Mutating a nanobody against a PPOX class F420-dependent oxidoreductase

The target, a PPOX class F420-dependent oxidoreductase from unclassified Acidobacteriota: MAVKIPQALKKILEDKAYGHVVTFNPAGRPELTMVWMDVDGDELLFNTAEGRRKPDNIRRNPRVIVSVQDRNNPQTYAVFHGKARVTDAGADAHIDKLAKRFLGVEKYPYRQPNEKRVIVRIGVERISGYGWS

The starting nanobody, numbered sequentially along its chain: EVQLQESGGGLVQAGGSLRLSCAASGSIFRLYDAGWYRQAPGKQREVVAVINPGGSTNYVDSVKGRFTISRDNAKNTVYLQMNSLKPEDTAVYYCNVFDPDNNRFYEWGKGTLVTVSS

Modelled complex:
């Protein structure tokens, strides 16, 4: 059952938040990787490309865990549990939006030839952590 | 700290060849993708070619058949062999090394200038 993301966490997420994301490989083992986090309403999201580990893992097992830390107060953090889905609508614009937020440039400078960008959207089922409520 | 140093640029006549090199400091180069990018005067930086750790390559159409990207993991070096050069290849060439699964990219270097005269 999806939950709402409190406004305090949306502010943290929109303030250049890096997320540590757990996905599960085919053997069921956790894989922890880092992404530029974003939020849209009550969904978490991040951008990646087809052919990478996270979207492949998510299509097999949609469970994800995301940890974020407040970059202005390291004792404040949140852990999100939920289910992810992969979509391609708006993905090219979204990675440019993140590049502007995180790098200060209008266009994402690390595009590869023929890559297809995708968005991972996460419906949040549980939130834990400290310092934000 | 990882740094990138491009070299091998210069002035060459159309139809000629150049080989660019990019040395990466640090011990993790062989785990990462590598790529060459270029920026012509008044243009945005654009990708030219990429190579993954296993040696699989991809190129933009404008350089296919003329440019070859390669890597030497023992020397932490990525190369761009540029043949049949055209004046429109004139640009500052930059390399980068990155781990897209962890959103890890090195800082850009100063690049190396390639000028192709007609």
């Amino acid at each position: 059952m999806a939950v709402k993301i409190p406004q305090a966490l949306k502010k943290i997420l929109e303030d250049k938040a890096y997320g540590h994301v757990v996905t599960f490989n085919p053997a069921g083992r956790p894989e922890l990787t880092m992404v530029w986090m974003d939020v849209d309403g009550d969904e978490l999201l991040f951008n990646t490309a087809e052919g990478r580990r996270k979207p492949d893992n998510i299509r097999r097992n949609p469970r994800v865990i995301v940890s974020v830390q407040d970059r202005n107060n390291p004792q404040t953090y949140a852990v999100f549990h939920g289910k992810a889905r992969v979509t391609d609508a708006g993905a090219d614009a979204h990675i440019d939006k993140l590049a502007k937020r995180f790098l200060g440039v209008e266009k994402y400078p690390y595009r590869q030839p023929n890559e297809k960008r995708v968005i991972v959207r996460i419906g949040v089922e549980r939130i834990s952590g400290y310092g934000w409520s | 700290e990882v740094q990138l140093q491009e070299s091998g640029g210069g002035l060459v006549q159309a139809g000629g060849s150049l080989r660019l090199s990019c040395a990466a400091s640090g011990s993790i180069f062989r785990l990462y993708d590598a790529g060459w990018y270029r920026q012509a005067p008044g243009k945005q930086r654009e990708v030219v070619a990429v190579i993954n750790p296993g040696g699989s390559t991809n190129y933009v159409d404008s350089v296919k058949g003329r440019f070859t990207i390669s890597r030497d993991n023992a020397k932490n070096t990525v190369y761009l062999q540029m043949n049949s050069l055209k004046p429109e290849d004139t640009a500052v060439y930059y390399c980068n090394v990155f781990d897209p699964d962890n959103n890890r990219f090195y800082e850009w270097g100063k690049g190396t200038l390639v000028t192709v005269s007609s």

All structures and binding outcomes here are computational predictions, and none was measured.

1. The first variant put glutamate in place of Asn103 and lysine in place of Phe105, both in the nanobody's CDR3. Asn103 had rested against the target's Trp36, and Phe105 against its Tyr108 and Tyr110. Computed binding went down, with no reliable binding pose. Neither mutation could be blamed separately, and the starting design stayed.

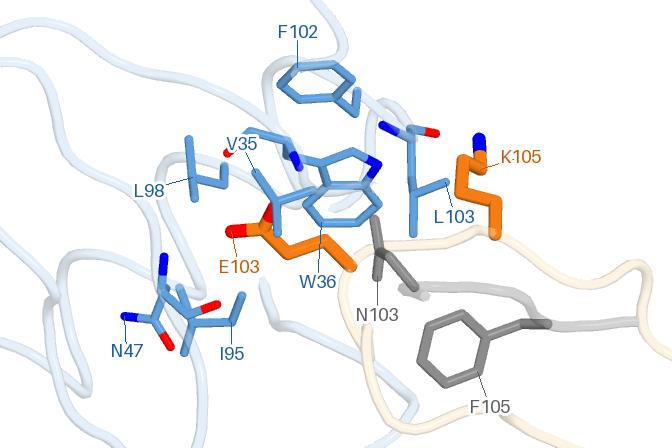
Glu103 and Lys105 laid onto the earlier pose near the target's Val35, Trp36 and Leu103, with old side chains gray, new ones orange and target residues blue. Only one of the repeated predictions is pictured each time, with dashes for its possible hydrogen bonds; the description keeps to bonds found in a majority of the models.

2. Arginine went in place of Phe98, a CDR3 residue lying against the target's Gln112. Computed binding fell and the pose became uncertain. A positive charge near the target's Arg52 may have been unwelcome in this version of the loop.

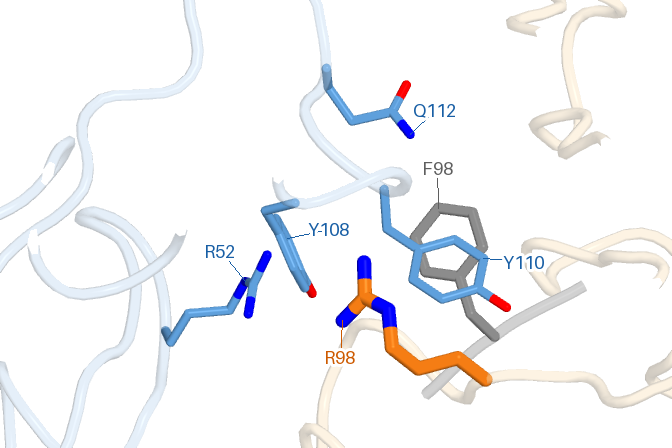
Arginine in place of Phe98, with the target's Arg52, Tyr108, Tyr110 and Gln112.

3. Phenylalanine in place of Tyr106 removed a hydroxyl from a CDR3 residue that only grazed the target's Tyr110. Computed binding went down, and no dependable pose emerged. So faint a contact did not explain the loss.

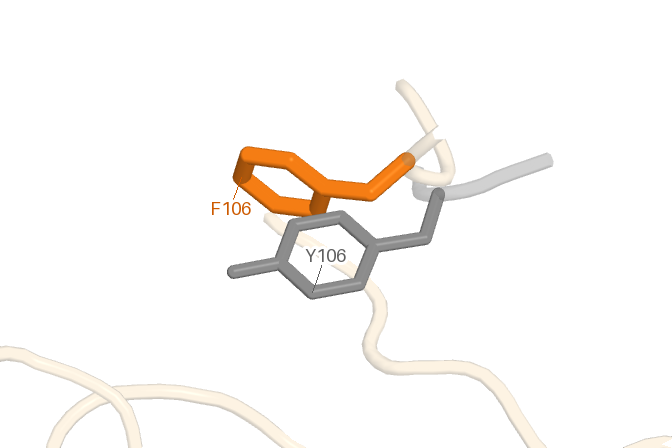
Phenylalanine in place of Tyr106, with no target residue close enough to draw.

4. Next came serine in place of Asn102, which touched the target's Thr33 and hydrogen-bonded to the backbone of its Met34. This lowered computed binding and left the placement unresolved. Serine may have been too short to reach that strand.

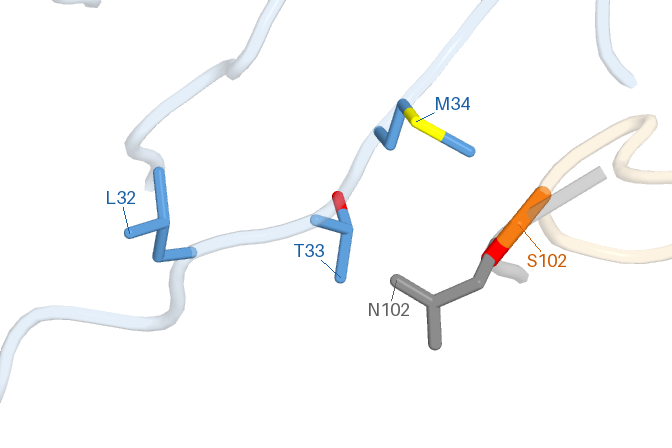
Serine in place of Asn102, beside the target's Leu32, Thr33 and Met34.

5. This variant combined serine in place of Val50, in CDR2, with glutamate in place of Asn103. The valine had sat against the target's Gln112 and Pro113, the asparagine against its Trp36. Computed binding went up, making this the best design so far. Ser50 hydrogen-bonded to Gln112, while Glu103 made a hydrogen bond to the target's Tyr108 and a salt bridge to its Arg117. The nanobody's Tyr37 and Tyr59 also gained hydrogen bonds, and its Asp33 lost one. The new polar contacts probably helped, though the credit could not be divided between the mutations.

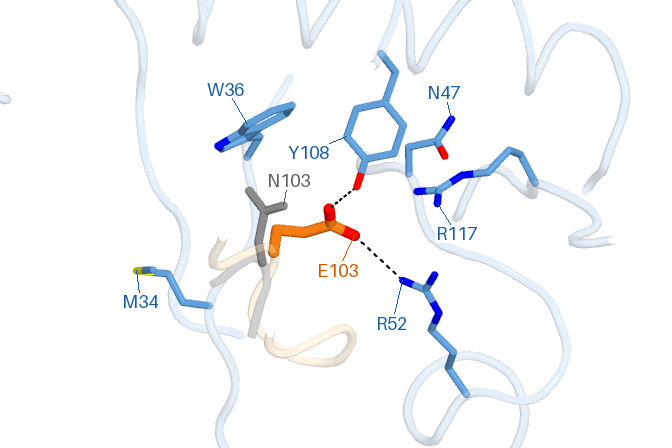
Glutamate in place of Asn103, near the target's Trp36, Tyr108 and Arg117.

6. Leucine in place of Glu103 changed the residue bonded to the target's Tyr108 and Arg117. Down went computed binding, with no trustworthy pose. A hydrocarbon side chain could make neither bond, which likely mattered.

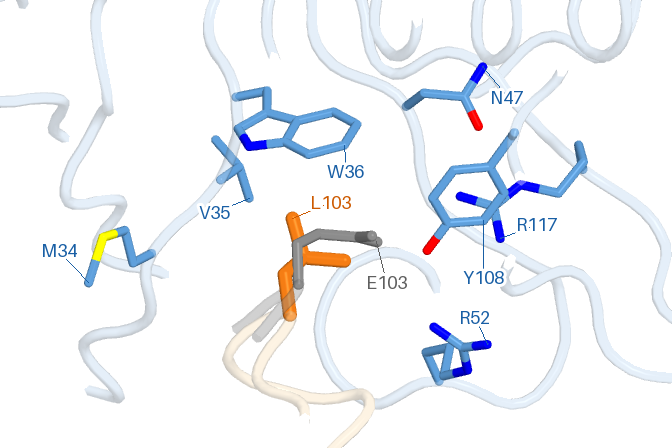
Leucine in place of Glu103, near the target's Trp36, Tyr108 and Arg117.

7. Alanine went in place of Asn58, in CDR2, and valine in place of Phe105. The asparagine had touched the target's Pro113, and the phenylalanine its Tyr108 and Tyr110. Computed binding dropped sharply, and the complex could not be placed reliably. Both side chains shrank, so either could have cost useful contact.

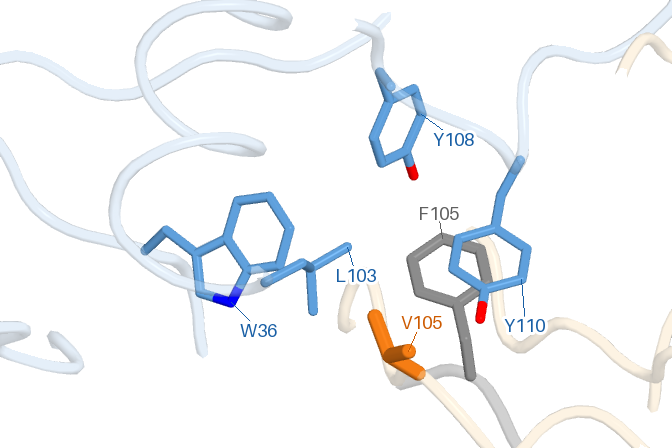
Valine in place of Phe105, with the target's Trp36, Leu103, Tyr108 and Tyr110.

8. Phenylalanine in place of Asn58 put an aromatic ring where an amide had met the target's Pro113. Computed binding went far down, without a credible pose. Rings often stack well on proline, but this one may have been too bulky for the spot.

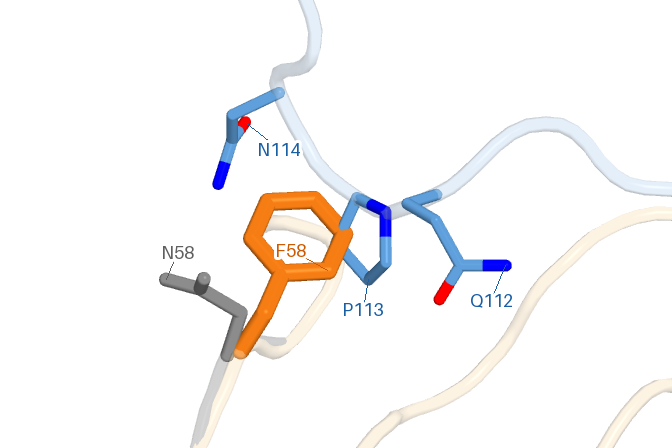
Phenylalanine in place of Asn58, laid onto the earlier pose by the target's Gln112, Pro113 and Asn114.

9. Glutamate in place of Asp101 lengthened a CDR3 side chain by one carbon. The aspartate had touched the target's Arg53 and made hydrogen bonds, involving backbone atoms, with Arg53 and Lys54. Computed binding rose, and this became the best design so far. Glu101 kept those contacts, reached the target's Arg52 and formed a salt bridge with Lys54. The extra length apparently brought its charge within range.

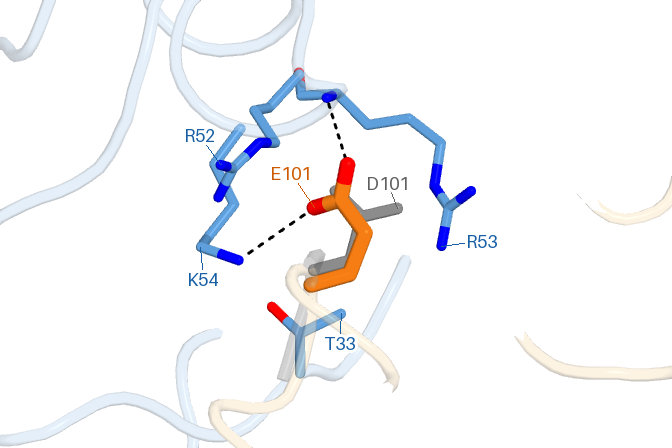
Glutamate in place of Asp101, beside the target's Arg52, Arg53 and Lys54.

10. Leucine in place of Tyr59 came with tyrosine in place of Glu101. The backbone of Tyr59, in CDR2, had bonded to the target's Asn114, while Glu101 engaged its Arg52, Arg53 and Lys54. A large fall in computed binding followed, and the pose was in doubt. Losing the salt bridge was a plausible cause, but the leucine may have contributed.

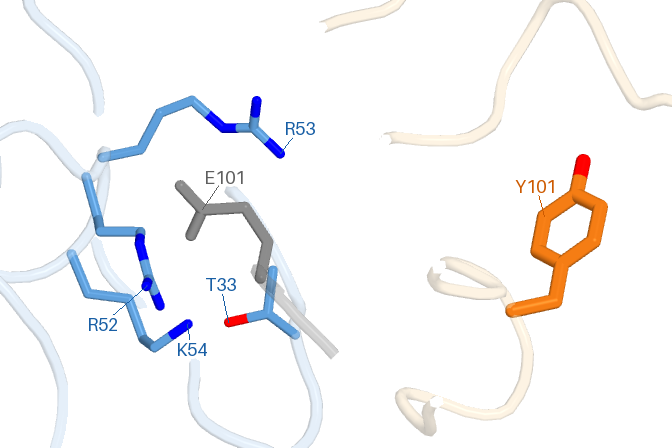
Tyrosine in place of Glu101, laid onto the earlier pose near the target's Arg52, Arg53 and Lys54.

11. Arginine in place of Phe98, which still lay against the target's Gln112, was now tried on a nanobody carrying Ser50, Glu101 and Glu103. Computed binding went up, giving a new best design so far. Arg98 hydrogen-bonded to the target's Tyr108, despite the like charges of its Arg52 and Arg117 nearby. The nanobody's Asn102 and Glu103 gained contacts with the target's Met34, while its Asn58 lost hydrogen bonds. The acid added at 103 may have offset the repulsion suspected in variant 2.

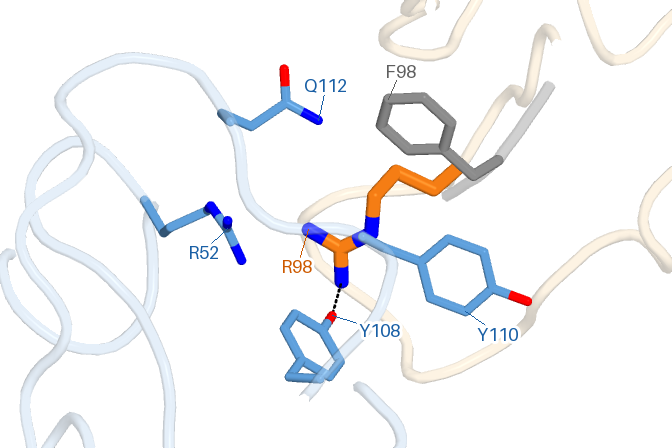
Arginine in place of Phe98, among the target's Arg52, Tyr108, Tyr110 and Gln112.

12. Arginine went in place of Tyr106, whose backbone now hydrogen-bonded to the target's Tyr110. Computed binding fell steeply, with no settled pose. A backbone bond needs no particular side chain, so tyrosine may instead have supported the loop's shape, which would also fit variant 3.

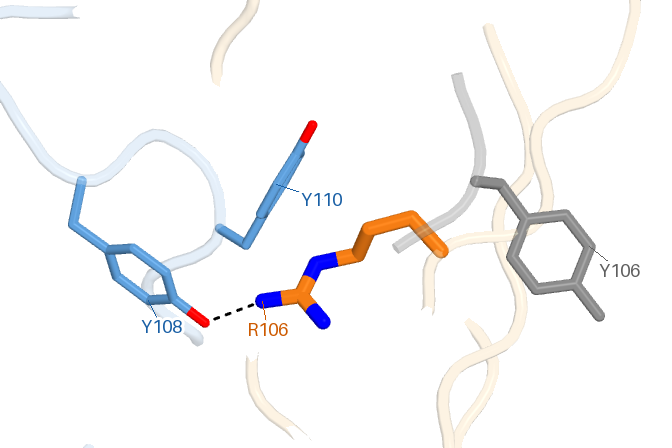
Arginine in place of Tyr106, with the target's Tyr108 and Tyr110.

13. Asparagine in place of Arg98 removed the charge from a residue bonded to the target's Tyr108 and close to its Arg52 and Arg117. Computed binding declined. Asn98 only brushed the target's Gln112, and the nanobody's framework residues Tyr37 and Val47 lost contacts with Tyr110 and Arg111. Arginine's reach seemed to outweigh any repulsion, and it stayed.

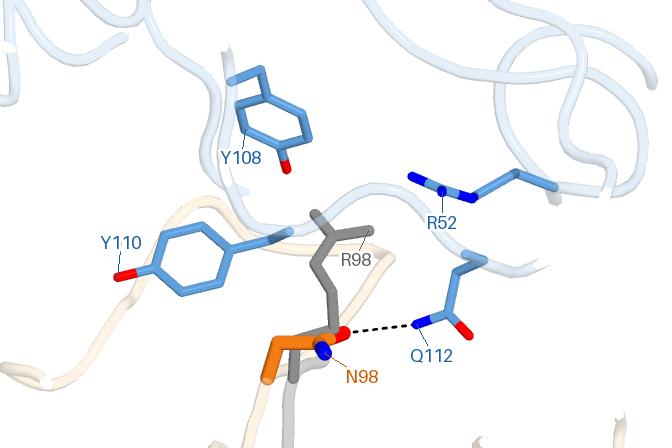
Asparagine in place of Arg98, near the target's Arg52, Tyr108, Tyr110 and Gln112.

14. Lysine went in place of Phe105, which by now touched the target's Trp36, Tyr108 and Tyr110. Computed binding went up by a wide margin, and this became the best design so far. Lys105 lay against the target's Leu103, Arg98 settled onto its Tyr110, and Asp33 took over from Ser50 in hydrogen-bonding to its Gln112. Removing the ring may have let the neighbors fit better. Glu103 and Lys105 together had lowered computed binding in variant 1, so the gain seemed to depend on the other mutations since made.

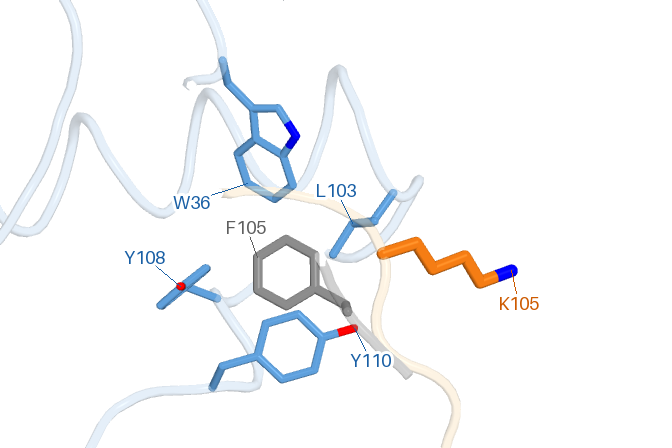
Lysine in place of Phe105, with the target's Trp36, Leu103, Tyr108 and Tyr110.

15. Serine went in place of Glu103. The glutamate had paired backbones with the target's Met34, touched its Val35 and Trp36, and hydrogen-bonded to its Tyr108. The drop in computed binding was large, and the pose unreliable. Serine was probably too short to span these partners.

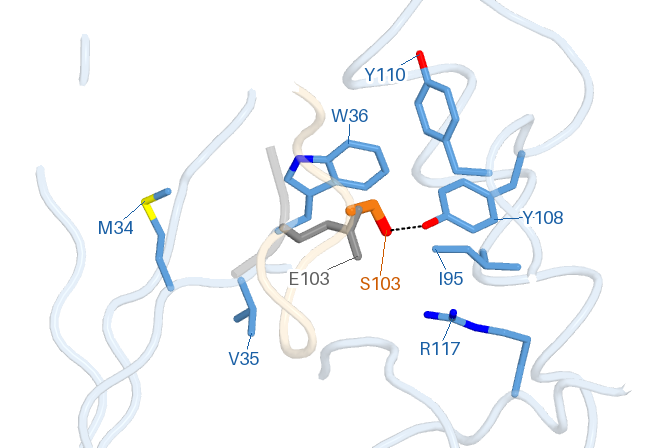
Serine in place of Glu103, near the target's Met34, Val35, Trp36 and Tyr108.

16. Phenylalanine in place of Asn58, still beside the target's Pro113, was tried in the updated design. Computed binding again went far down, with no convincing pose. The repeat suggested that the ring itself suited this position poorly.

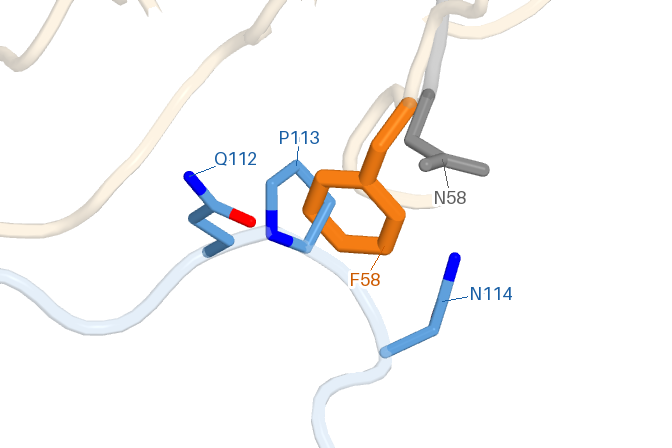
Phenylalanine in place of Asn58, laid onto the earlier pose next to the target's Gln112, Pro113 and Asn114.

17. This variant paired glutamate in place of Asp33, in CDR1, with glycine in place of Ser50. Asp33 had hydrogen-bonded to the target's Gln112, and Ser50 had rested on Gln112 and Pro113. Computed binding held about level, so the best design so far stayed. Glu33 formed a salt bridge with the target's Arg52 but approached its like-charged Glu115, and Gly50 kept little contact. Gains and losses may have cancelled.

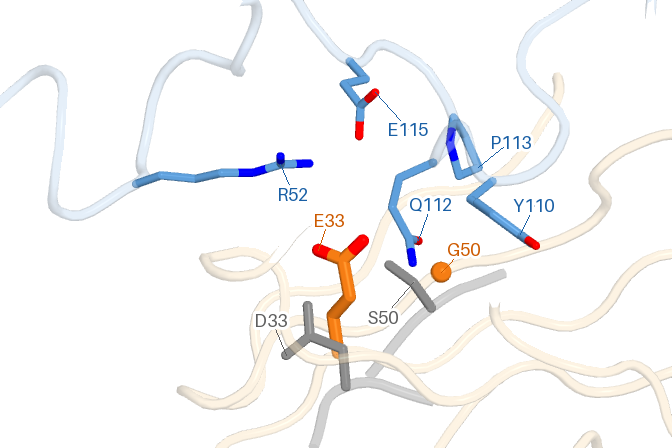
Glutamate in place of Asp33 and glycine in place of Ser50, with the target's Arg52, Gln112, Pro113 and Glu115.

18. Tyrosine in place of Glu103 brought a ring to the position contacting the target's Met34, Val35, Trp36 and Tyr108. Computed binding sank sharply, and no clear pose remained. Taken with leucine and serine, this suggested a need for both glutamate's shape and its charge.

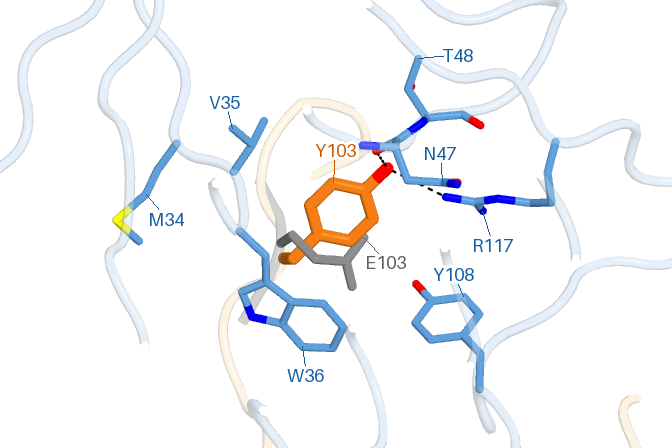
Tyrosine in place of Glu103, among the target's Met34, Trp36, Tyr108 and Arg117.

The best design overall was variant 14, carrying Ser50, Arg98, Glu101, Glu103 and Lys105. Its computed binding was far above the start, and its interface was predicted with confidence.

Its sequence: EVQLQESGGGLVQAGGSLRLSCAASGSIFRLYDAGWYRQAPGKQREVVASINPGGSTNYVDSVKGRFTISRDNAKNTVYLQMNSLKPEDTAVYYCNVRDPENERKYEWGKGTLVTVSS

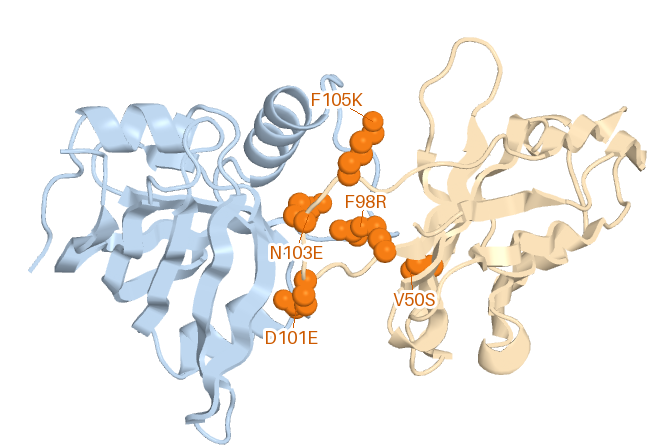
The whole final complex, with the target pale blue, the nanobody pale orange and the mutated side chains as orange spheres.

What the predictions favor against this target is a polar CDR3 with enough reach. They prefer glutamate at nanobody position 101, facing the target's Arg53 and Lys54. Asparagine at 102 and glutamate at 103 lie along the target's Thr33 to Trp36 strand, with the glutamate also bonding to Tyr108. Arginine at 98 and lysine at 105 were favored only once other mutations were present, so they are best treated as part of that set.

The target's loop from Pro109 to Asn114 carries the other side of the interface. It meets the nanobody's framework residues Tyr37, Val47, Val60 and Trp108, which were never varied, along with an acid at 33, a small residue at 50, asparagine at 58 and tyrosine at 106. The predictions argue against phenylalanine at 58, shorter side chains at 98 or 102, uncharged replacements for Glu103, and swapping Tyr106 for phenylalanine or arginine.